# Mutating a minibinder against a DUF4258 domain-containing protein

The target is a DUF4258 domain-containing protein from Betaproteobacteria.

Target sequence: MSSYKSLSDFEVLQDVRALVRRNRIRFTVHAEERMAERGFDRSQVRDCLSSGFFVERPSLPNRNGVVEYKFNMQAVIDGDTMQVVASLRPDENVVVITVIDSN

Starting binder: LREFIREQERLIERAAKNGITLFGIQAALNVNLFEKYKEVGDRGIMRRTIIRLLRLLYEETGEPYTEELLERIAEKTLDDMDRVIEKERRRNQ

Predicted starting complex, target first:
């Protein structure tokens, strides 16, 4: 059924925070590798997703039957700026795709 | 309410200084406003609060605005929040 309306930016953020709080978060192998390289752990990533800000408007890939929002979220964690690239499937999960060092 | 507004003003100022875009800050602000709206329960009070915070947001991010634009955004924001409240109600049934 394709009657699902797109979410506003606040609804996307609300869902991200709610799913992270419920431990509905997954990390790709790529994300884990980047976290190790840059010295970030899962707790820091969760903090960024819980308290951070979208760097830009979440994008909605145009795929048949799948509602998925890709986003980049930024926060200052332990004095360092951290960016997390992730995707949201509403009411399902958040998948962390990578972590970016802003320099 | 007064303390809440002060907290949101600080959020806007700090995030804008860190280069967060209007859209990023507005999304975070609206999450906080949604929870406060459910607590306050008065659309008129929240409308005025949203307009005040939007004005600061546009000024701090350097985005142009008119008061008419801010009023339009505030009405849309509250309409969206009412829709989400209704969705939550249906989910709990």
């Amino acid at each position: 059924m394709s009657s699902y309306k797109s979410l506003s930016d606040f609804e996307v953020l609300q869902d991200v925070r709610a799913l992270v709080r419920r431990n509905r978060i997954r990390f790709t192998v790529h994300a884990e590798e980047r976290m190790a390289e840059r010295g970030f752990d899962r707790s820091q990533v969760r903090d960024c997703l819980s308290s951070g800000f979208f760097v830009e408007r979440p994008s909605l890939p145009n795929r048949n039957g799948v509602v998925e929002y890709k986003f980049n979220m930024q926060a200052v964690i332990d004095g360092d700026t951290m960016q997390v690239v992730a995707s949201l499937r509403p009411d399902e999960n958040v998948v962390v795709i990578t972590v970016i060092d802003s320099n | 309410l007064r303390e809440f507004i002060r907290e949101q003003e600080r959020l806007i100022e700090r995030a804008a200084k860190n280069g967060i875009t209007l859209f990023g800050i507005q999304a975070a602000l609206n999450v906080n406003l949604f929870e406060k709206y459910k607590e306050v329960g008065d659309r008129g009070i929240m409308r005025r609060t949203i307009i005040r915070l939007l004005r600061l947001l546009y000024e701090e991010t350097g985005e142009p605005y008119t008061e008419e634009l801010l009023e339009r955004i505030a009405e849309k924001t509250l309409d969206d929040m009412d829709r989400v409240i209704e969705k939550e109600r249906r989910r709990n049934q």

Nothing here is measured in a lab: every structure and every effect comes from computational prediction.

## Round 1: F23Y+F34H

The binder mutations F23Y+F34H are predicted to enhance affinity. Both lie in helix 2. Y23 keeps phenylalanine's packing against target R57 and adds a hydroxyl, while H34 still rests on target F10 but no longer packs against Q14. More polar rings may suit these partly charged surroundings, though the contacts show no clear gain. This variant becomes the reference, the design that subsequent mutations build on and are compared with.

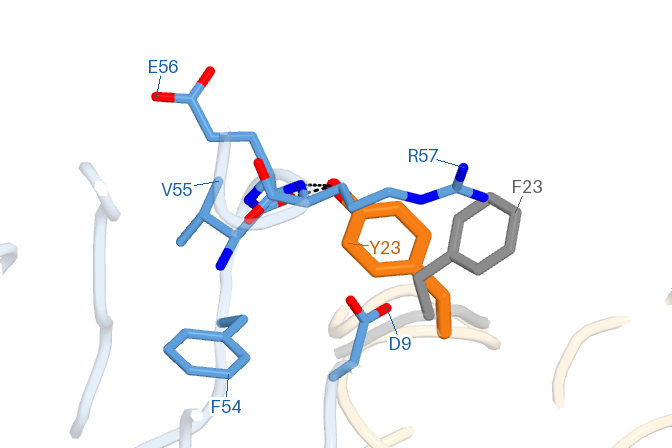
F23Y beside target D9, F54, V55, E56 and R57, with the old side chain gray, the new one orange and target residues blue. These views use one predicted model apiece and draw its polar contacts as dashes; the text goes by what most predictions agree on, which may be fewer bonds.

## Round 2: A27S+E88Y

The predicted effect of A27S+E88Y is much weaker binding. In helix 2, A27 packs against target D9 and F54, whereas serine only grazes F10, L13 and F54, a greasy patch that probably suits a hydroxyl poorly. In helix 4, Y88 trades a faint touch on target Q14 for a hydrogen bond to E11, but binder R83 loses its salt bridge to that glutamate.

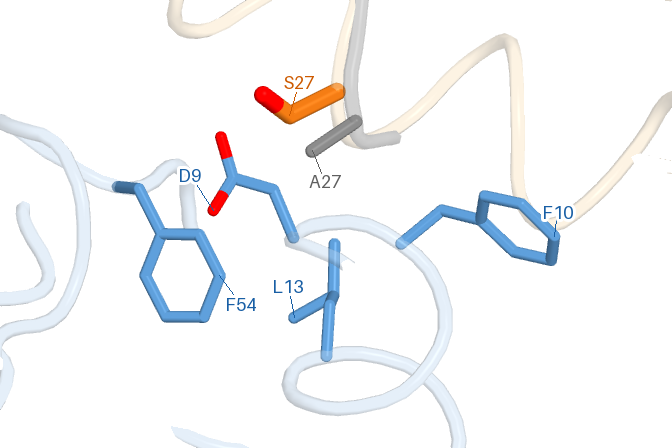
A27S with target D9, F10, L13 and F54.

## Round 3: N32L+V84Q+E88A

The predicted verdict on N32L+V84Q+E88A is strongly destabilizing for binding. The variant cannot be placed reliably on the target, so only the old contacts offer clues. Binder N32 and E88 merely brush target R17 and Q14, respectively, while V84 packs against E11. Replacing that compact hydrophobic side chain with glutamine is a plausible cost.

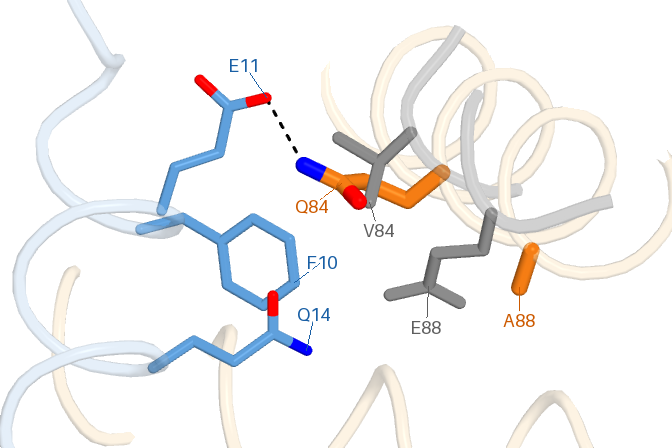
V84Q and E88A near target F10, E11 and Q14.

## Round 4: D80K+R83L

Given D80K+R83L, the variant is expected to bind far less well than the reference. In helix 4, K80 skims target S8 and F10 much as aspartate does. L83 cannot replace arginine's salt bridge to target E11, and binder A27 also loses its packing on target F54. The missing charge pair may matter, although the charge reversal at 80 could too.

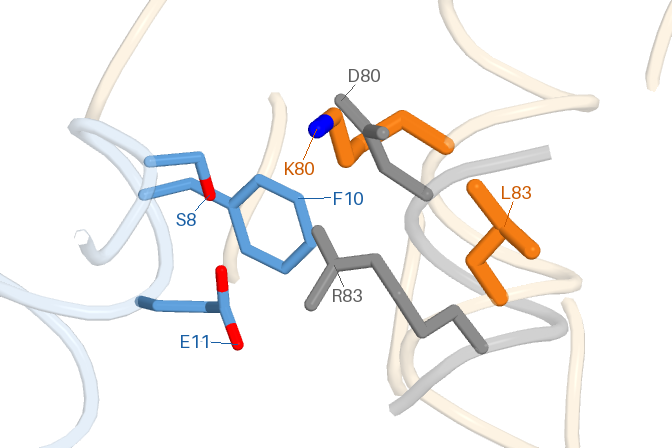
D80K and R83L near target S8, F10 and E11.

## Round 5: A15W+Y23H+D80I

A15W+Y23H+D80I is predicted to reduce affinity sharply. Locally, each mutation looks reasonable: W15 in helix 1 still packs on target F53, H23 adds a hydrogen bond to R57, and I80 settles against S8 and F10. However, binder L11 loses target F53, perhaps displaced by the bulky tryptophan, and the salt bridge from binder R83 to target E11 disappears. New contacts can come at a neighbor's expense.

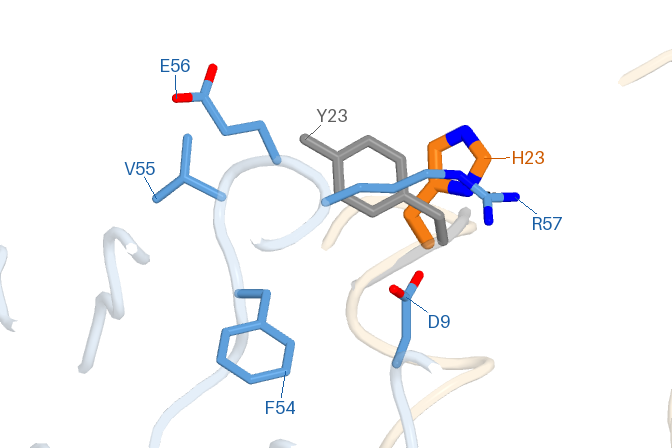
Y23H with target D9, F54, V55, E56 and R57.

## Round 6: T21W+G24L+V31Y

With T21W+G24L+V31Y, modelled binding gets much weaker, and no dependable bound arrangement emerges. In the reference, binder loop residue T21 lies lightly against target F54 and V55, G24 grazes F53 and F54, and V31 nestles among F10, L13 and Q14. All three replacements are larger, so crowding is a reasonable guess.

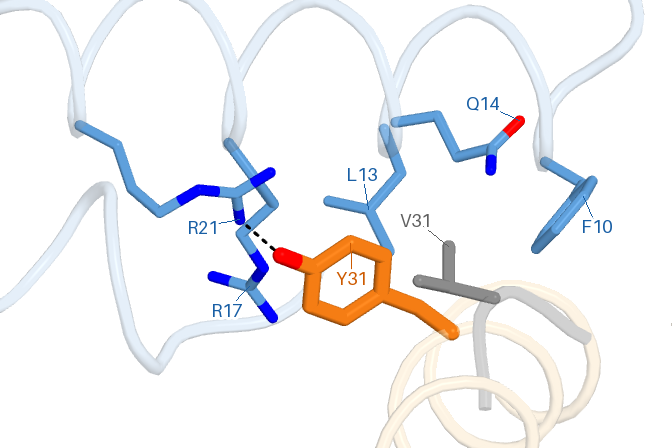
V31Y with target F10, L13, Q14, R17 and R21.

## Round 7: Y23R+A28P+N32P

Y23R+A28P+N32P is computed to destabilize binding severely, leaving the binder's placement uncertain. Arginine brings a positive charge to the position that packs on target R57. The prolines replace A28, which rests on target F53, and N32, near R17. Proline cannot donate a backbone hydrogen bond, so two of them may well distort helix 2.

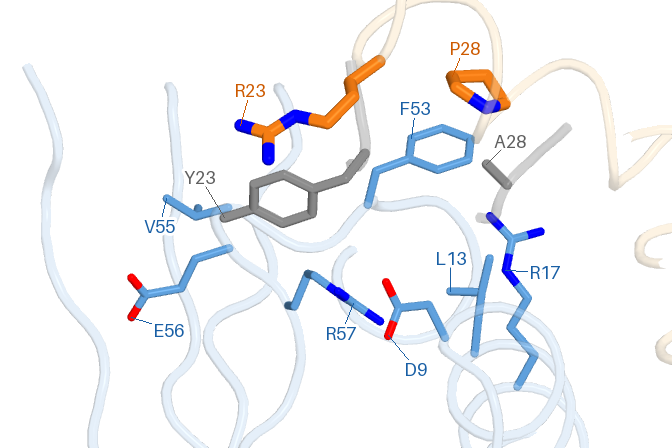
Y23R and A28P amid target D9, L13, R17, F53, V55, E56 and R57.

## Round 8: Y23K+I25V

The Y23K+I25V variant is expected to fall far short of the reference in binding. V25, like isoleucine, makes only glancing contact with target F53. K23 still lies along target R57, but now two positive charges sit close together. That repulsion, along with the loss of the ring, is the likelier explanation.

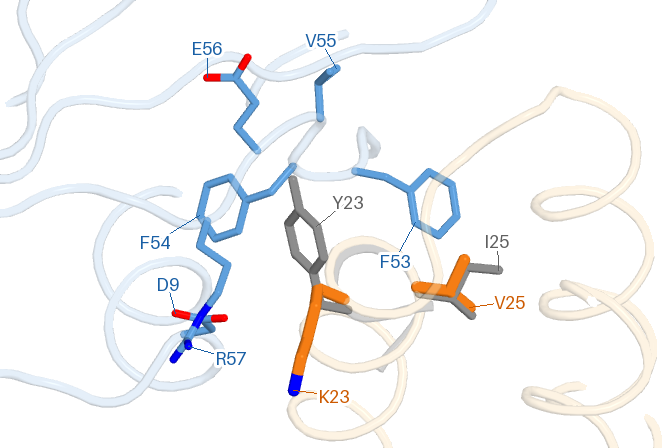
Y23K and I25V with target D9, F53, F54, V55, E56 and R57.

## Round 9: D80K+V84R

D80K+V84R is predicted to lower affinity greatly, with no trustworthy complex to inspect. Binder D80 sits near target S8 and F10, and V84 packs against E11. Positive charges might seem a good match for that glutamate, but these long side chains may fit poorly so close to F10. Both variants containing D80K fare badly, though neither isolates it.

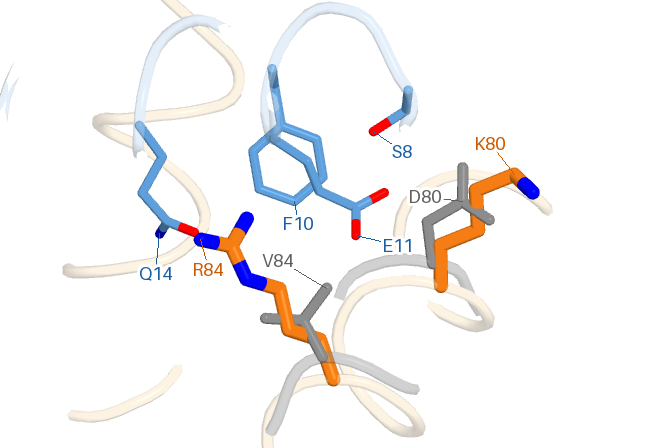
D80K and V84R near target S8, F10, E11 and Q14, with the variant laid onto the earlier design's pose.

## Round 10: A27W+M81L

The expected result of A27W+M81L is a large loss of binding, and the docking is again unresolved. Tryptophan probably overfills the space that binder A27 occupies against target D9 and F54. In helix 4, branched leucine may also fail to reproduce flexible M81's fit against target F10.

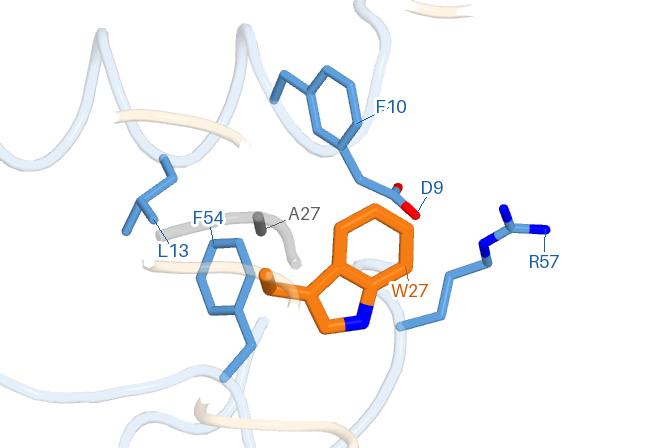
A27W with target D9, F10, L13, F54 and R57.

## Round 11: Y23E+A28Q+K87E

The prediction for Y23E+A28Q+K87E is heavily destabilized binding, without a reliable pose. Glutamate at 23 could in principle pair with target R57, but it gives up the ring and lies near target D9. Q28 brings a polar amide to the spot against target F53, and E87 puts a negative charge where lysine approaches target E11. Any of these could contribute.

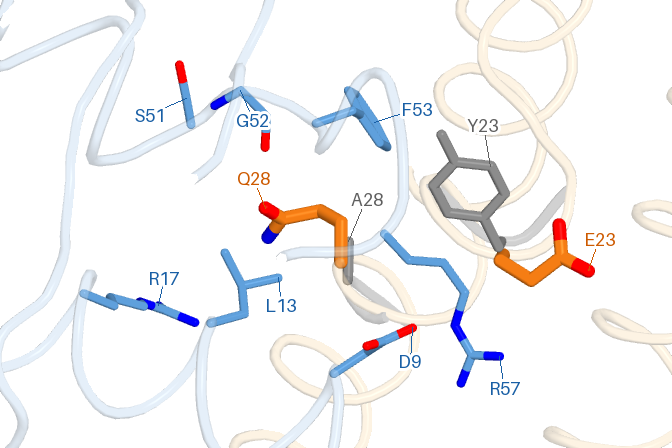
A28Q and Y23E amid target D9, L13, R17, S51, G52, F53 and R57.

## Round 12: N30A+N32Y

Given N30A+N32Y, binding is expected to fall below that of the reference. In helix 2, A30 retains asparagine's contact with target F10, and Y32 turns a faint touch on R17 into a hydrogen bond. Binder H34 and V84 also gain contacts with target Q14 and F10, respectively. These contacts do not explain the decline.

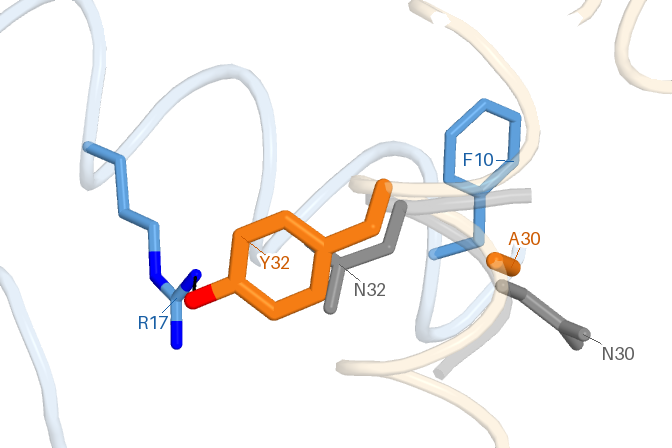
N30A and N32Y with target F10 and R17.

## Round 13: N18Q+V31H

N18Q+V31H is predicted to reduce affinity steeply, and the model finds no convincing placement. N18, in helix 1, hardly reaches target Q74, whereas V31 packs against F10, L13 and Q14. Histidine, like tyrosine in round 6, puts a larger, more polar ring there, suggesting that this site prefers a compact aliphatic side chain.

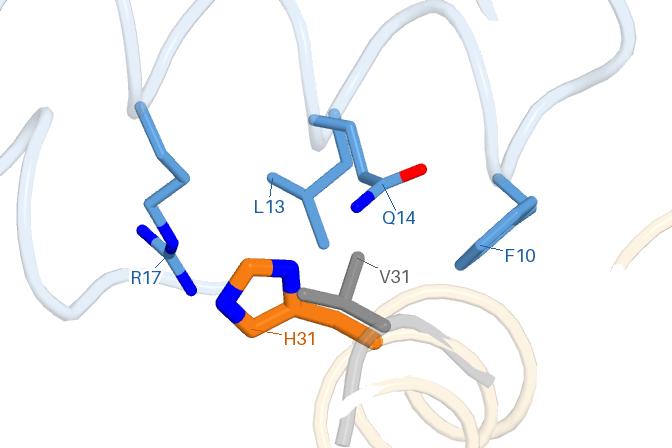
V31H with target F10, L13, Q14 and R17.

## Round 14: I20Q+A28V+T49I

The predicted effect of I20Q+A28V+T49I is stronger binding. In the binder loop, Q20 preserves the packing on target F53 and adds a hydrogen bond to Q74. V28 reaches target L13 as well as F53, plausibly filling space that alanine leaves empty. Position 49, in helix 3, has no lasting target contact before or after.

Elsewhere, binder I25 now packs on target F53, T21 hydrogen-bonds to the F54 backbone and H34 to Q14, while the salt bridge from binder R91 to target D91 is lost. No single mutation can take the credit, and all three enter the reference.

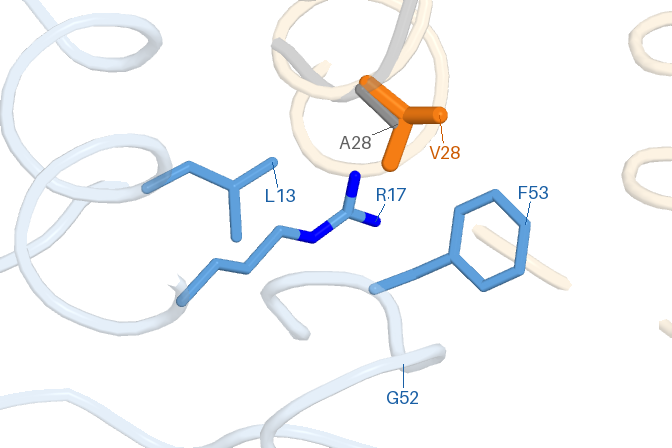
A28V with target L13, R17, G52 and F53.

## Round 15: A27V+D80E

A27V+D80E is computed to stabilize binding. V27 keeps alanine's contacts with target D9 and F54 and extends to F10 and L13. Alongside the serine and tryptophan variants, this suggests room for only a modest hydrophobic addition. E80 keeps the negative charge and is long enough to pack against target S8 and F10.

Binder Y23 gains packing and a hydrogen bond with target D9, and N18 meets target V76. In exchange, binder T21 loses its hydrogen bonds to the target backbone and V31 leaves target Q14. Both mutations join the reference.

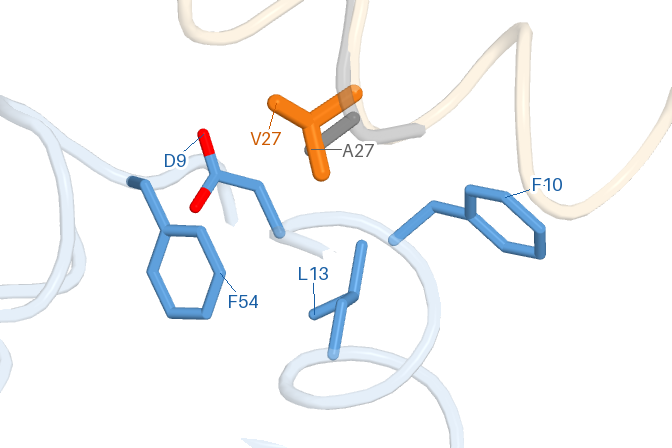
A27V with target D9, F10, L13 and F54.

## Round 16: V28A+H34T

Given V28A+H34T, the variant is expected to bind less well than the reference. A28 keeps target F53 but gives up L13, and T34 only brushes F10, on which histidine packs. Binder E80 gains a hydrogen bond to target S8 but nears the like-charged E11, and binder E35 loses its hydrogen bond to target Q14. Thinner hydrophobic packing probably contributes.

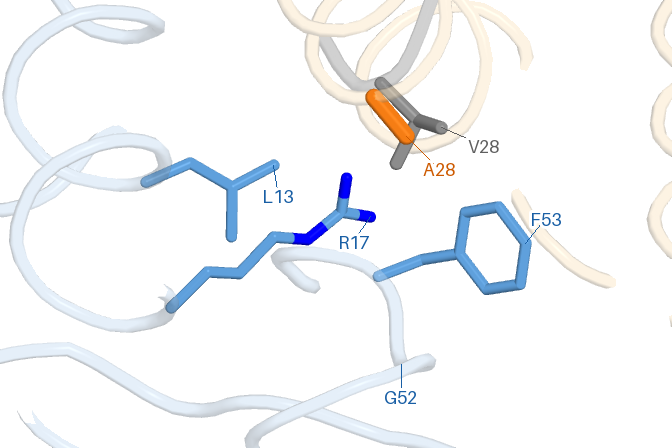
V28A with target L13, R17, G52 and F53.

## Round 17: N30A+E88P

N30A+E88P is predicted to reduce affinity. A30 still touches target F10, while P88 loses glutamate's slight contact with Q14 and may disturb helix 4. Binder K87 loses its salt bridge to target E11 and E35 its hydrogen bond to Q14, although binder R89 newly pairs with target D15. Both variants containing N30A decline, hinting that asparagine is useful here.

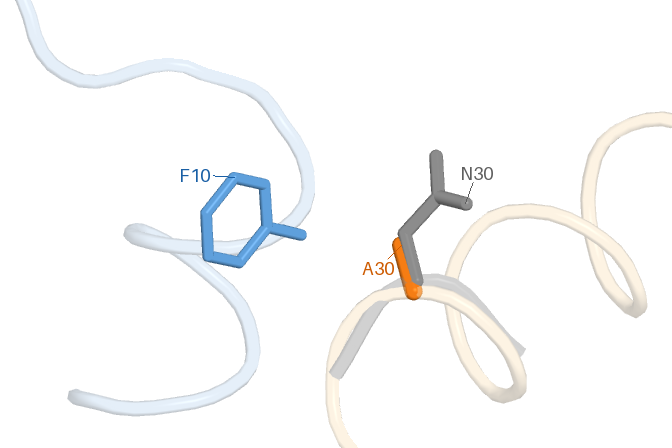
N30A beside target F10.

## The resulting design

The best design is the round 15 variant, carrying I20Q+F23Y+A27V+A28V+F34H+T49I+D80E. It is predicted to bind far better than the starting binder, with a confidently modelled interface.

Final binder: LREFIREQERLIERAAKNGQTLYGIQVVLNVNLHEKYKEVGDRGIMRRIIIRLLRLLYEETGEPYTEELLERIAEKTLDEMDRVIEKERRRNQ

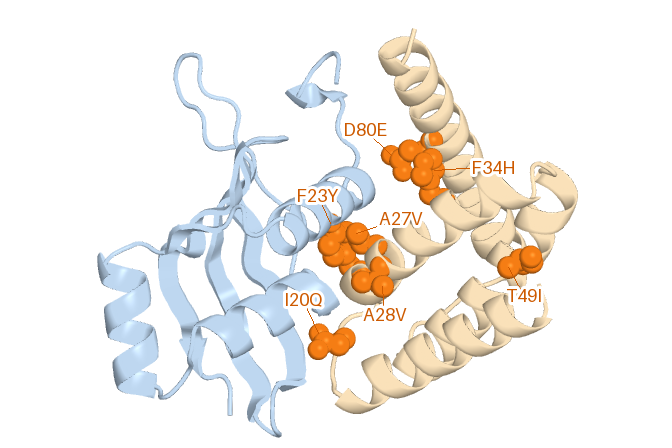
The final complex, with the target pale blue, the binder pale orange and side chains that differ from the start as orange spheres.

## What this target wants from a binder

The predictions favor close packing around target F10, L13, F53 and F54. Binder positions 27, 28 and 31 carry the center, and compact, hydrophobic valine suits each. Binder L11, A15, Q20 and I25 help cover target F53, while N30, H34, E80, M81 and V84 surround target F10.

Around that center, the predictions favor tyrosine at binder position 23, packing on target R57 and hydrogen-bonding to D9, and glutamine at 20, reaching target Q74. Binder E35 supplies a hydrogen bond to target Q14, and a positive side chain on helix 4, here K87, pairs with target E11.

The models disfavor bulky rings at binder positions 27 and 31, polar replacements at 27, 28 and 84, charged residues at 23, lysine at 80 and prolines within the contacting helices. Because every mutation is tested alongside others, these preferences remain inferences from combinations.